Biochemist: What is the target, and what do we start from?

Structural biologist: The target is a PA2169 family four-helix-bundle protein from Chitinophaga, and the binder is a 93-residue minibinder. All structures and binding effects here are computed, and none has been tested experimentally.

Biochemist: The target sequence, possibly one domain of the protein, is: MLQEDKLVILLNDLVKINNDRIEGYKKAKTATDNADVKALFQHMMNDSVKYVTELNHLLLELGADTGNQDTTFSGKIYRTWMAIKTTLTGTDRYTLFSACEYGEDAVQRAYGDALSSDVPMSYHIREVLGNQREQLKEAHDTIKSYRDVVNQ

The starting binder is: SESARTIVRFNFRKALKAFRIMEETGDEEAEKEAKKFLVAAALLLLDMDDDDVEDVLKDFDAEQEGVSEDVLDRFIDFMASILPDAVKRALKQ

Here is the predicted structure of the unmutated complex.
Amino acid sequence: MLQEDKLVILLNDLVKINNDRIEGYKKAKTATDNADVKALFQHMMNDSVKYVTELNHLLLELGADTGNQDTTFSGKIYRTWMAIKTTLTGTDRYTLFSACEYGEDAVQRAYGDALSSDVPMSYHIREVLGNQREQLKEAHDTIKSYRDVVNQ
Amino acid sequence: SESARTIVRFNFRKALKAFRIMEETGDEEAEKEAKKFLVAAALLLLDMDDDDVEDVLKDFDAEQEGVSEDVLDRFIDFMASILPDAVKRALKQ
Repeated sequence: MLQEDKLVILLNDLVKINNDRIEGYKKAKTATDNADVKALFQHMMNDSVKYVTELNHLLLELGADTGNQDTTFSGKIYRTWMAIKTTLTGTDRYTLFSACEYGEDAVQRAYGDALSSDVPMSYHIREVLGNQREQLKEAHDTIKSYRDVVNQ
Repeated sequence: SESARTIVRFNFRKALKAFRIMEETGDEEAEKEAKKFLVAAALLLLDMDDDDVEDVLKDFDAEQEGVSEDVLDRFIDFMASILPDAVKRALKQ
């Protein structure tokens, strides 16, 4: 496999994980009627849309196809299970934020794996990914904080 | 727990195998088997904490290397279609 092909795969994996994040927060928004929480979830979605746009620009510079709408299988199965669980038992605030935290953990792993890989990438690409990871870490910590605080 | 996670993965593996047989052959017994294993897995998942659910679903995903995404997508759709009613019936017992 060519080195450029490995970088394209890596970037597409990050697009897919951000698509998972968008879908996860879209579902989470419909599971609450708290306006402040909906606004938080919308903000999280908007951030991932921005990250996908940035990743697609990198892919375009590499001459690769852009606009990948796929999500990961682990994201699909988790979201499906959570929908089933909600139908069976309902949901509460802790469960809702736990689902979001699952998604944030998966994102942190994906970016960690990408940035720790031995796939050659330019300083520009590494900087874009590093900045996205840093912003996503803040989001992860925010969601974990909401989950750990027992309030509405 | 480690035991519950192992049992859930076992049931998911069996369900997927039966689901593939059902799709290939139309065998009604394969459909019943897939449903049975999915219900068993779901009942355990309902009692598991969030960290264990995350681990078992991640591990099941990792076990599916070589299975096409189309098959996995249809399996997920099947799970979604049958589990709400089937689990409700099982919990009444």

How does it sit?

Structural biologist: Binder helix 2 lies against target W81 and L88. Helix 3 runs over target F73, S74, I77 and Y78 and reaches S98 and Y102, while helix 4 follows the target helix from F73 to L88. Each candidate is compared with its parent, the best design so far.

Biochemist: What happens with L46P and K58L together?

Structural biologist: L46, in helix 2, rests against target W81 and L88, and K58, in helix 3, grazes target R109. The pair is strongly disfavored by the calculation, which finds no reliable binding arrangement. Proline probably disrupts the helix, though the changes cannot be separated.

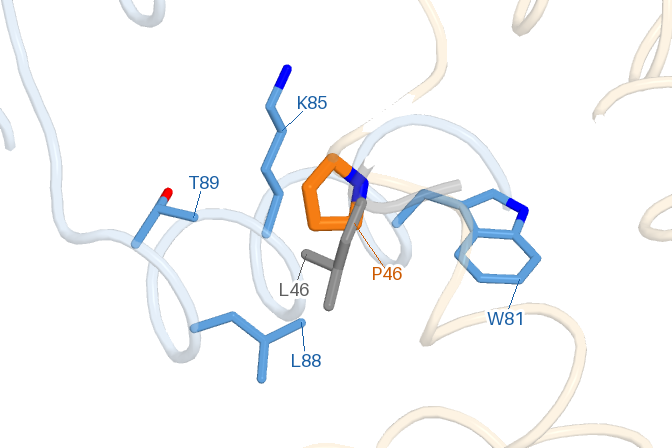
L46P near target W81, K85 and L88, with the old side chain gray, the new one orange and target residues blue. Throughout, dashed lines are the polar contacts of just the one model drawn; the text follows the consensus of the predictions, so the two can differ.

Biochemist: And L46I with V87T?

Structural biologist: Both L46 and V87, in helix 4, touch target L88. Predicted binding is essentially unchanged, so the parent stays. I46 still meets target W81 and L88, and T87 still meets L88. Replacements of similar size seem tolerated here.

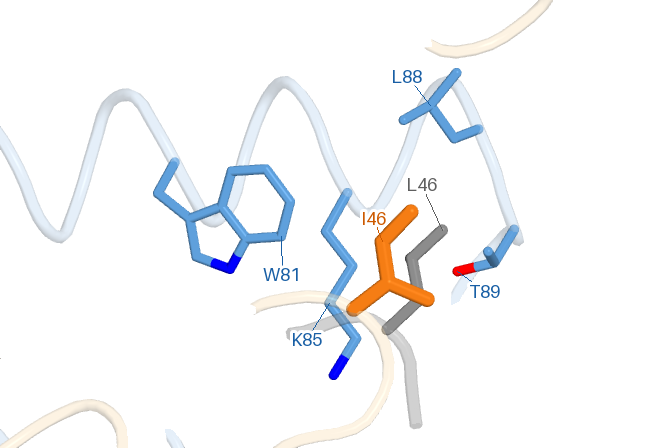
L46I beside target W81, K85 and L88.

Biochemist: How about E54P and L57E?

Structural biologist: Both are in helix 3. E54 touches target Y102 near the acidic E101 and D105, and L57 lies against target I77 and Y78. This candidate is far less likely to bind, by the model, and has no dependable placement. Either a proline within the helix or a charge against nonpolar side chains could be responsible.

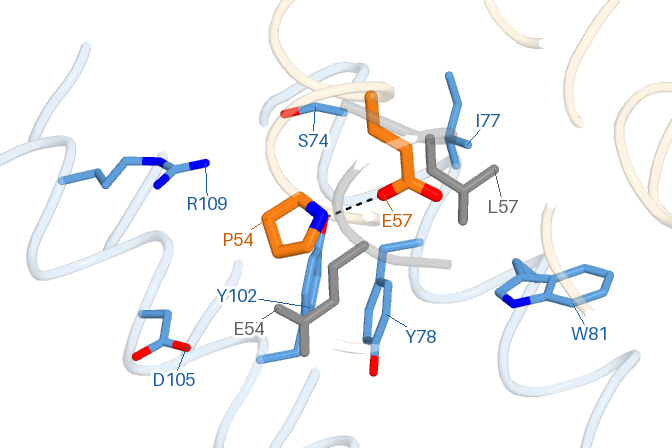
L57E and E54P with target I77, Y78, Y102 and R109.

Biochemist: What if L57E is paired with L72T?

Structural biologist: Besides L57, that replaces a helix 4 leucine touching target F73. The combination is computed to be highly unfavorable, again without a trustworthy complex. Suspicion falls on the shared L57E, since burying a carboxylate is costly, but it never appears alone.

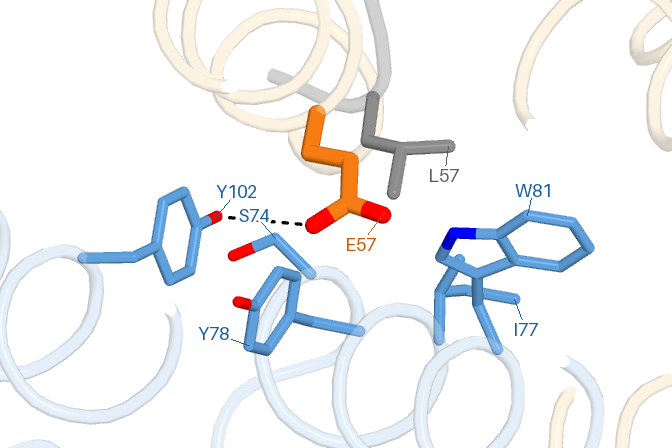
L57E among target S74, I77, Y78 and W81.

Biochemist: What does I76D do?

Structural biologist: Binder I76, in helix 4, nestles among target F73, K76, I77 and T80. The change is predicted to diminish binding, and the binder's position becomes uncertain. Aspartate probably cannot replace that hydrophobic contact, even with a target lysine nearby.

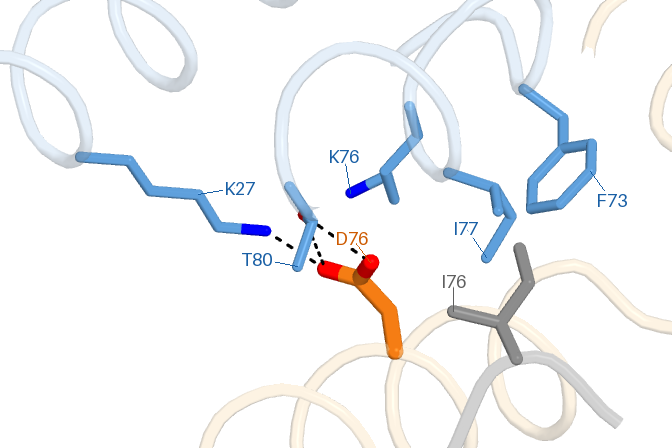
I76D with target F73, K76, I77 and T80.

Biochemist: And L72K?

Structural biologist: L72 leans on the ring of target F73. With lysine there, the candidate is predicted to bind more tightly and becomes the parent. K72 keeps that contact, plausibly through its hydrocarbon stem. Elsewhere, binder F12 reaches target I77, V53 reaches target Y78, and D61 gains a hydrogen bond to the backbone of target S74, while L46 leaves target L88 and I76 leaves target T80. The benefit may come from this resettling.

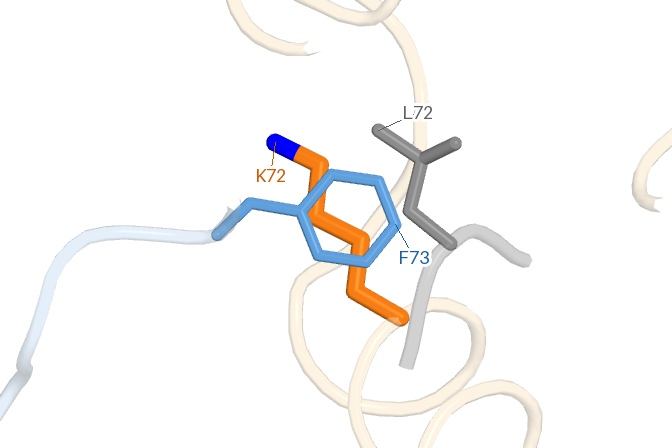
L72K beside target F73.

Biochemist: What about S3E?

Structural biologist: S3, in helix 1, has no lasting contact with the target. The change makes no appreciable difference to predicted binding and is not kept. E3 also stays clear of the target, which likely explains it.

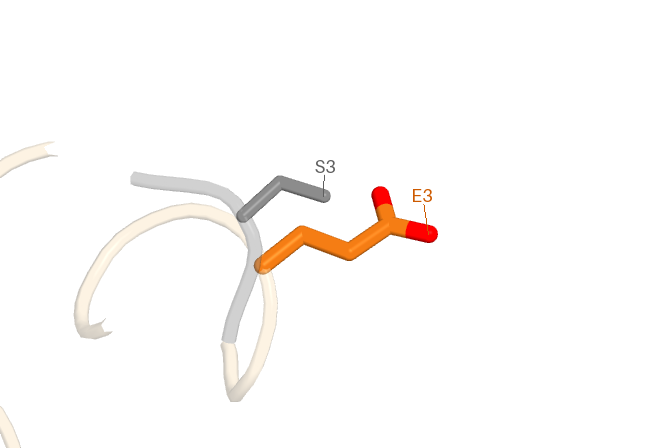
S3E, with no target residue close enough to draw.

Biochemist: How does D61Y fare?

Structural biologist: D61, in helix 3, sits against target F73 and S74, hydrogen bonding to the backbone of both and to the serine side chain. Tyrosine is predicted to diminish binding sharply, and no credible complex emerges. A bulky ring presumably cannot reproduce the small carboxylate's bonds.

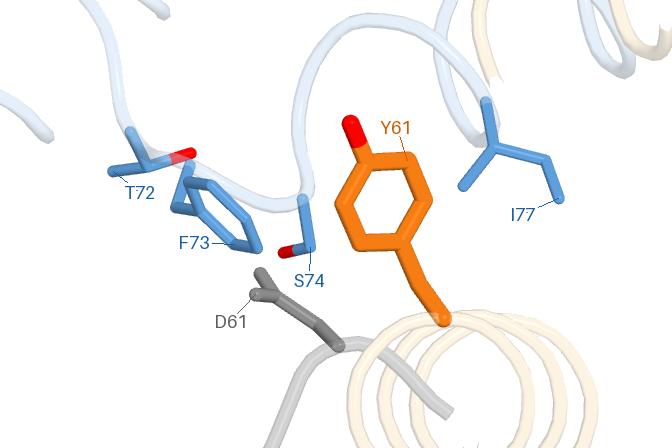
D61Y near target F73, S74 and I77.

Biochemist: And D50N with L57A?

Structural biologist: In this parent, D50 of helix 3 only brushes target S98 and Y102, while L57 covers target I77 and Y78. The candidate is predicted to bind more weakly. N50 makes only glancing contacts, and A57 touches target S74 and I77 but no longer Y78. Alanine may underfill the site, although D50N could contribute.

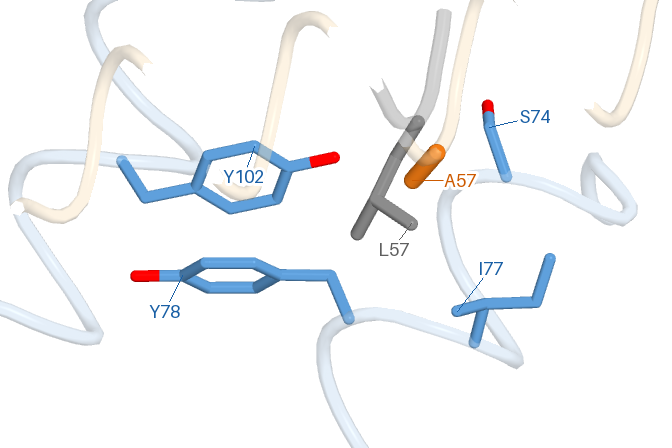
L57A with target S74, I77 and Y78.

Biochemist: What comes of D61K and E69F?

Structural biologist: D61 holds the hydrogen bonds at target F73 and S74, and E69, in helix 4, now just skims target K76. Together the changes are heavily disfavored by the calculation, with no convincing placement. Losing the aspartate's bonds is a plausible cause, but E69F cannot be cleared.

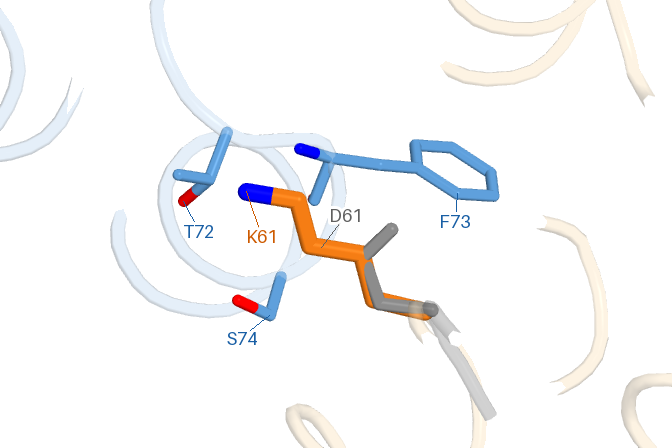
D61K near target T72, F73 and S74, with the variant laid onto the parent's pose.

Biochemist: What does A42V do?

Structural biologist: A42, in helix 2, touches target W81. Computed binding stays about level, and the parent is retained. V42 keeps the contact, and binder V53 gains one with that tryptophan as M79 loses its own, so the exchange may even out.

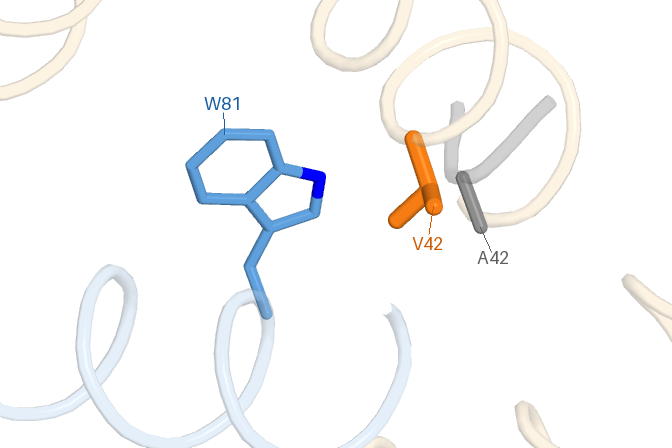
A42V beside target W81.

Biochemist: And A42Q?

Structural biologist: The same alanine against target W81 gives way to a longer, polar residue. The calculation is again indifferent, so the change is dropped. Q42 touches the tryptophan, and binder V53 joins it while L46 withdraws. Position 42 appears permissive.

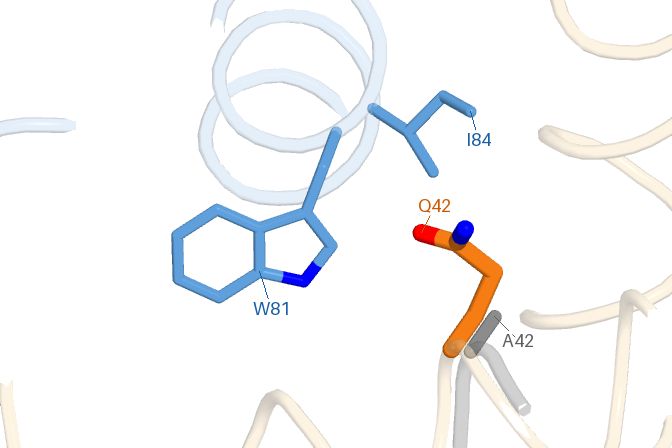
A42Q with target W81 and I84.

Biochemist: What about L57S?

Structural biologist: This replaces only the leucine lying against target I77 and Y78. The candidate is less likely to bind, by the model. S57 merely grazes target S74 and Y102, and binder M79 loses target I77. Serine is probably too small and polar for this patch.

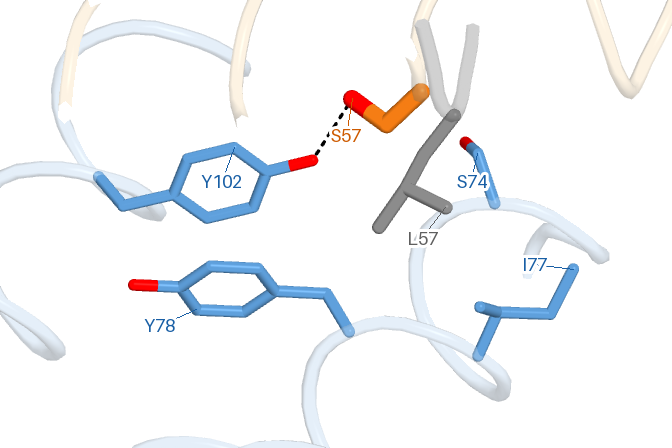
L57S among target S74, I77, Y78 and Y102.

Biochemist: And L57I?

Structural biologist: The leucine at target I77 and Y78 becomes its isomer. This is predicted to boost binding, and the candidate is the new parent. I57 keeps both contacts and adds target S74, although binder F12 loses target I77 and M79 loses target W81. Branching nearer the backbone may fit better while preserving hydrophobic bulk.

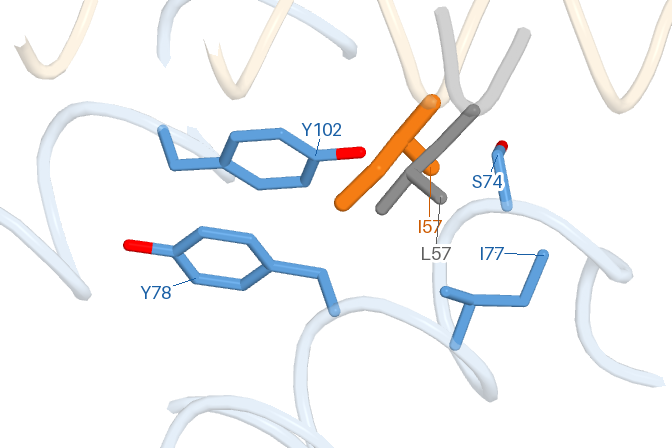
L57I among target S74, I77, Y78 and Y102.

Biochemist: How does E54M turn out?

Structural biologist: E54 now touches target Y102, D105 and R109, forming a salt bridge with the arginine despite the like charge of D105. Methionine is computed to be unfavorable. M54 keeps only Y102, and binder K58 sits near the similarly charged target R109. The salt bridge seems worth more than relief from acidic repulsion.

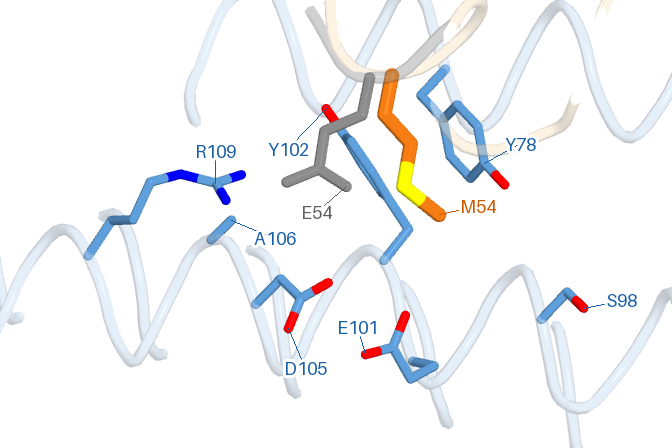
E54M with target E101, Y102, D105 and R109.

Biochemist: And D73N?

Structural biologist: Binder D73, in helix 4, forms a salt bridge with target K76. Predicted binding hardly moves, and the parent stands. N73 only brushes the lysine, suggesting that this bridge contributes little, perhaps because water competes for it.

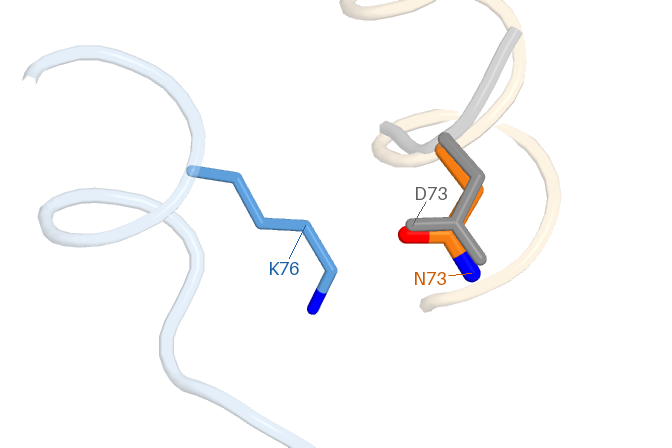
D73N beside target K76.

Biochemist: What happens with D61F?

Structural biologist: D61 touches target F73 and S74 and hydrogen bonds to the serine's backbone and side chain. The candidate is predicted to bind much more weakly. F61 meets target F73 and I77, but the binder shifts, with D50 trading its hydrogen bond to target S98 for a salt bridge with target K85. As with tyrosine, a ring seems a poor substitute for the aspartate's polar bonds.

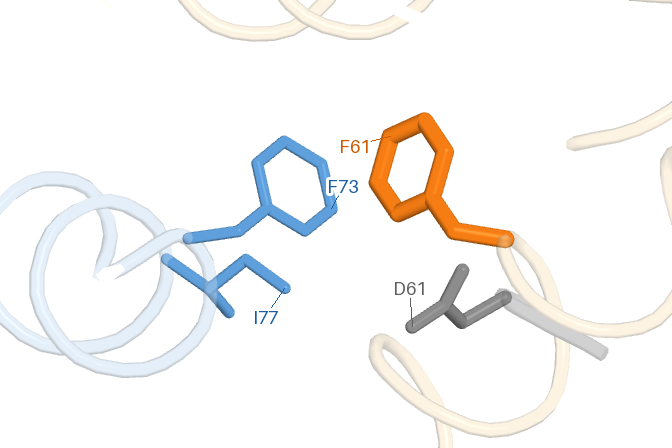
D61F with target F73 and I77, with the parent laid onto the variant's pose.

Biochemist: And A42V together with E69D?

Structural biologist: A42 touches target W81, while E69 has no persistent partner in this parent. The pair is favored by the calculation and carried forward. V42 stays against the tryptophan, and D69 lies near target D70, a like charge that does not explain the gain. Binder V53 adds target W81, L46 moves from W81 to target K85, and D50 forms a salt bridge with target R147. These adjustments may help, but neither change can take the credit: A42V alone was neutral in an earlier parent, and E69D never appears alone.

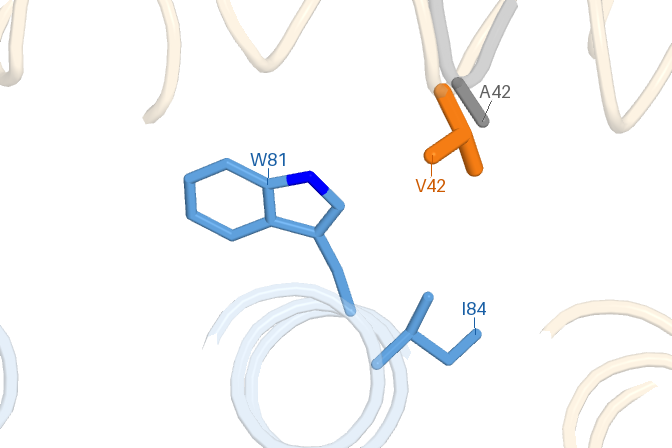
A42V with target W81 and I84.

Biochemist: Which design is best overall?

Structural biologist: That candidate, carrying A42V, L57I, E69D and L72K. It has a confidently modeled interface and is far more likely to bind than the starting design, by the model.

Its sequence is: SESARTIVRFNFRKALKAFRIMEETGDEEAEKEAKKFLVAAVLLLLDMDDDDVEDVIKDFDAEQEGVSDDVKDRFIDFMASILPDAVKRALKQ

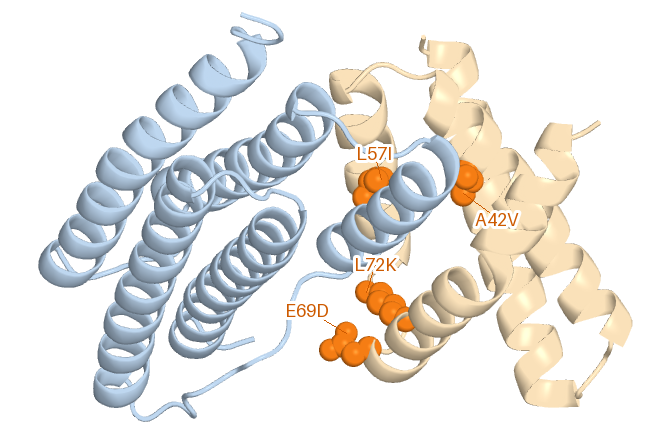
The whole final complex, with the target pale blue, the binder pale orange and side chains that differ from the start as orange spheres.

Biochemist: So what does this target want from a binder?

Structural biologist: The predictions favor hydrophobic cover over target F73, I77, Y78 and W81, supported by specific polar bonds. Binder position 57 does best with isoleucine against target S74, I77 and Y78, and position 76 prefers its isoleucine to aspartate. Position 61 favors aspartate, hydrogen bonded to target S74, and position 54 favors glutamate, paired with target R109. Lysine at 72 is preferred to leucine beside target F73. In the best model, binder V42, L45 and V53 meet target W81 and D50 bonds to target Y94, S98 and R147, though most of those contacts are not probed individually.

Binder positions 3, 42 and 73 tolerate the single changes tried. The predictions argue against small polar residues at 57, aromatic rings at 61, an acid at 76 and methionine at 54. Prolines in the contacting helices, glutamate at 57 and lysine at 61 also look best avoided, although that evidence comes only from paired changes.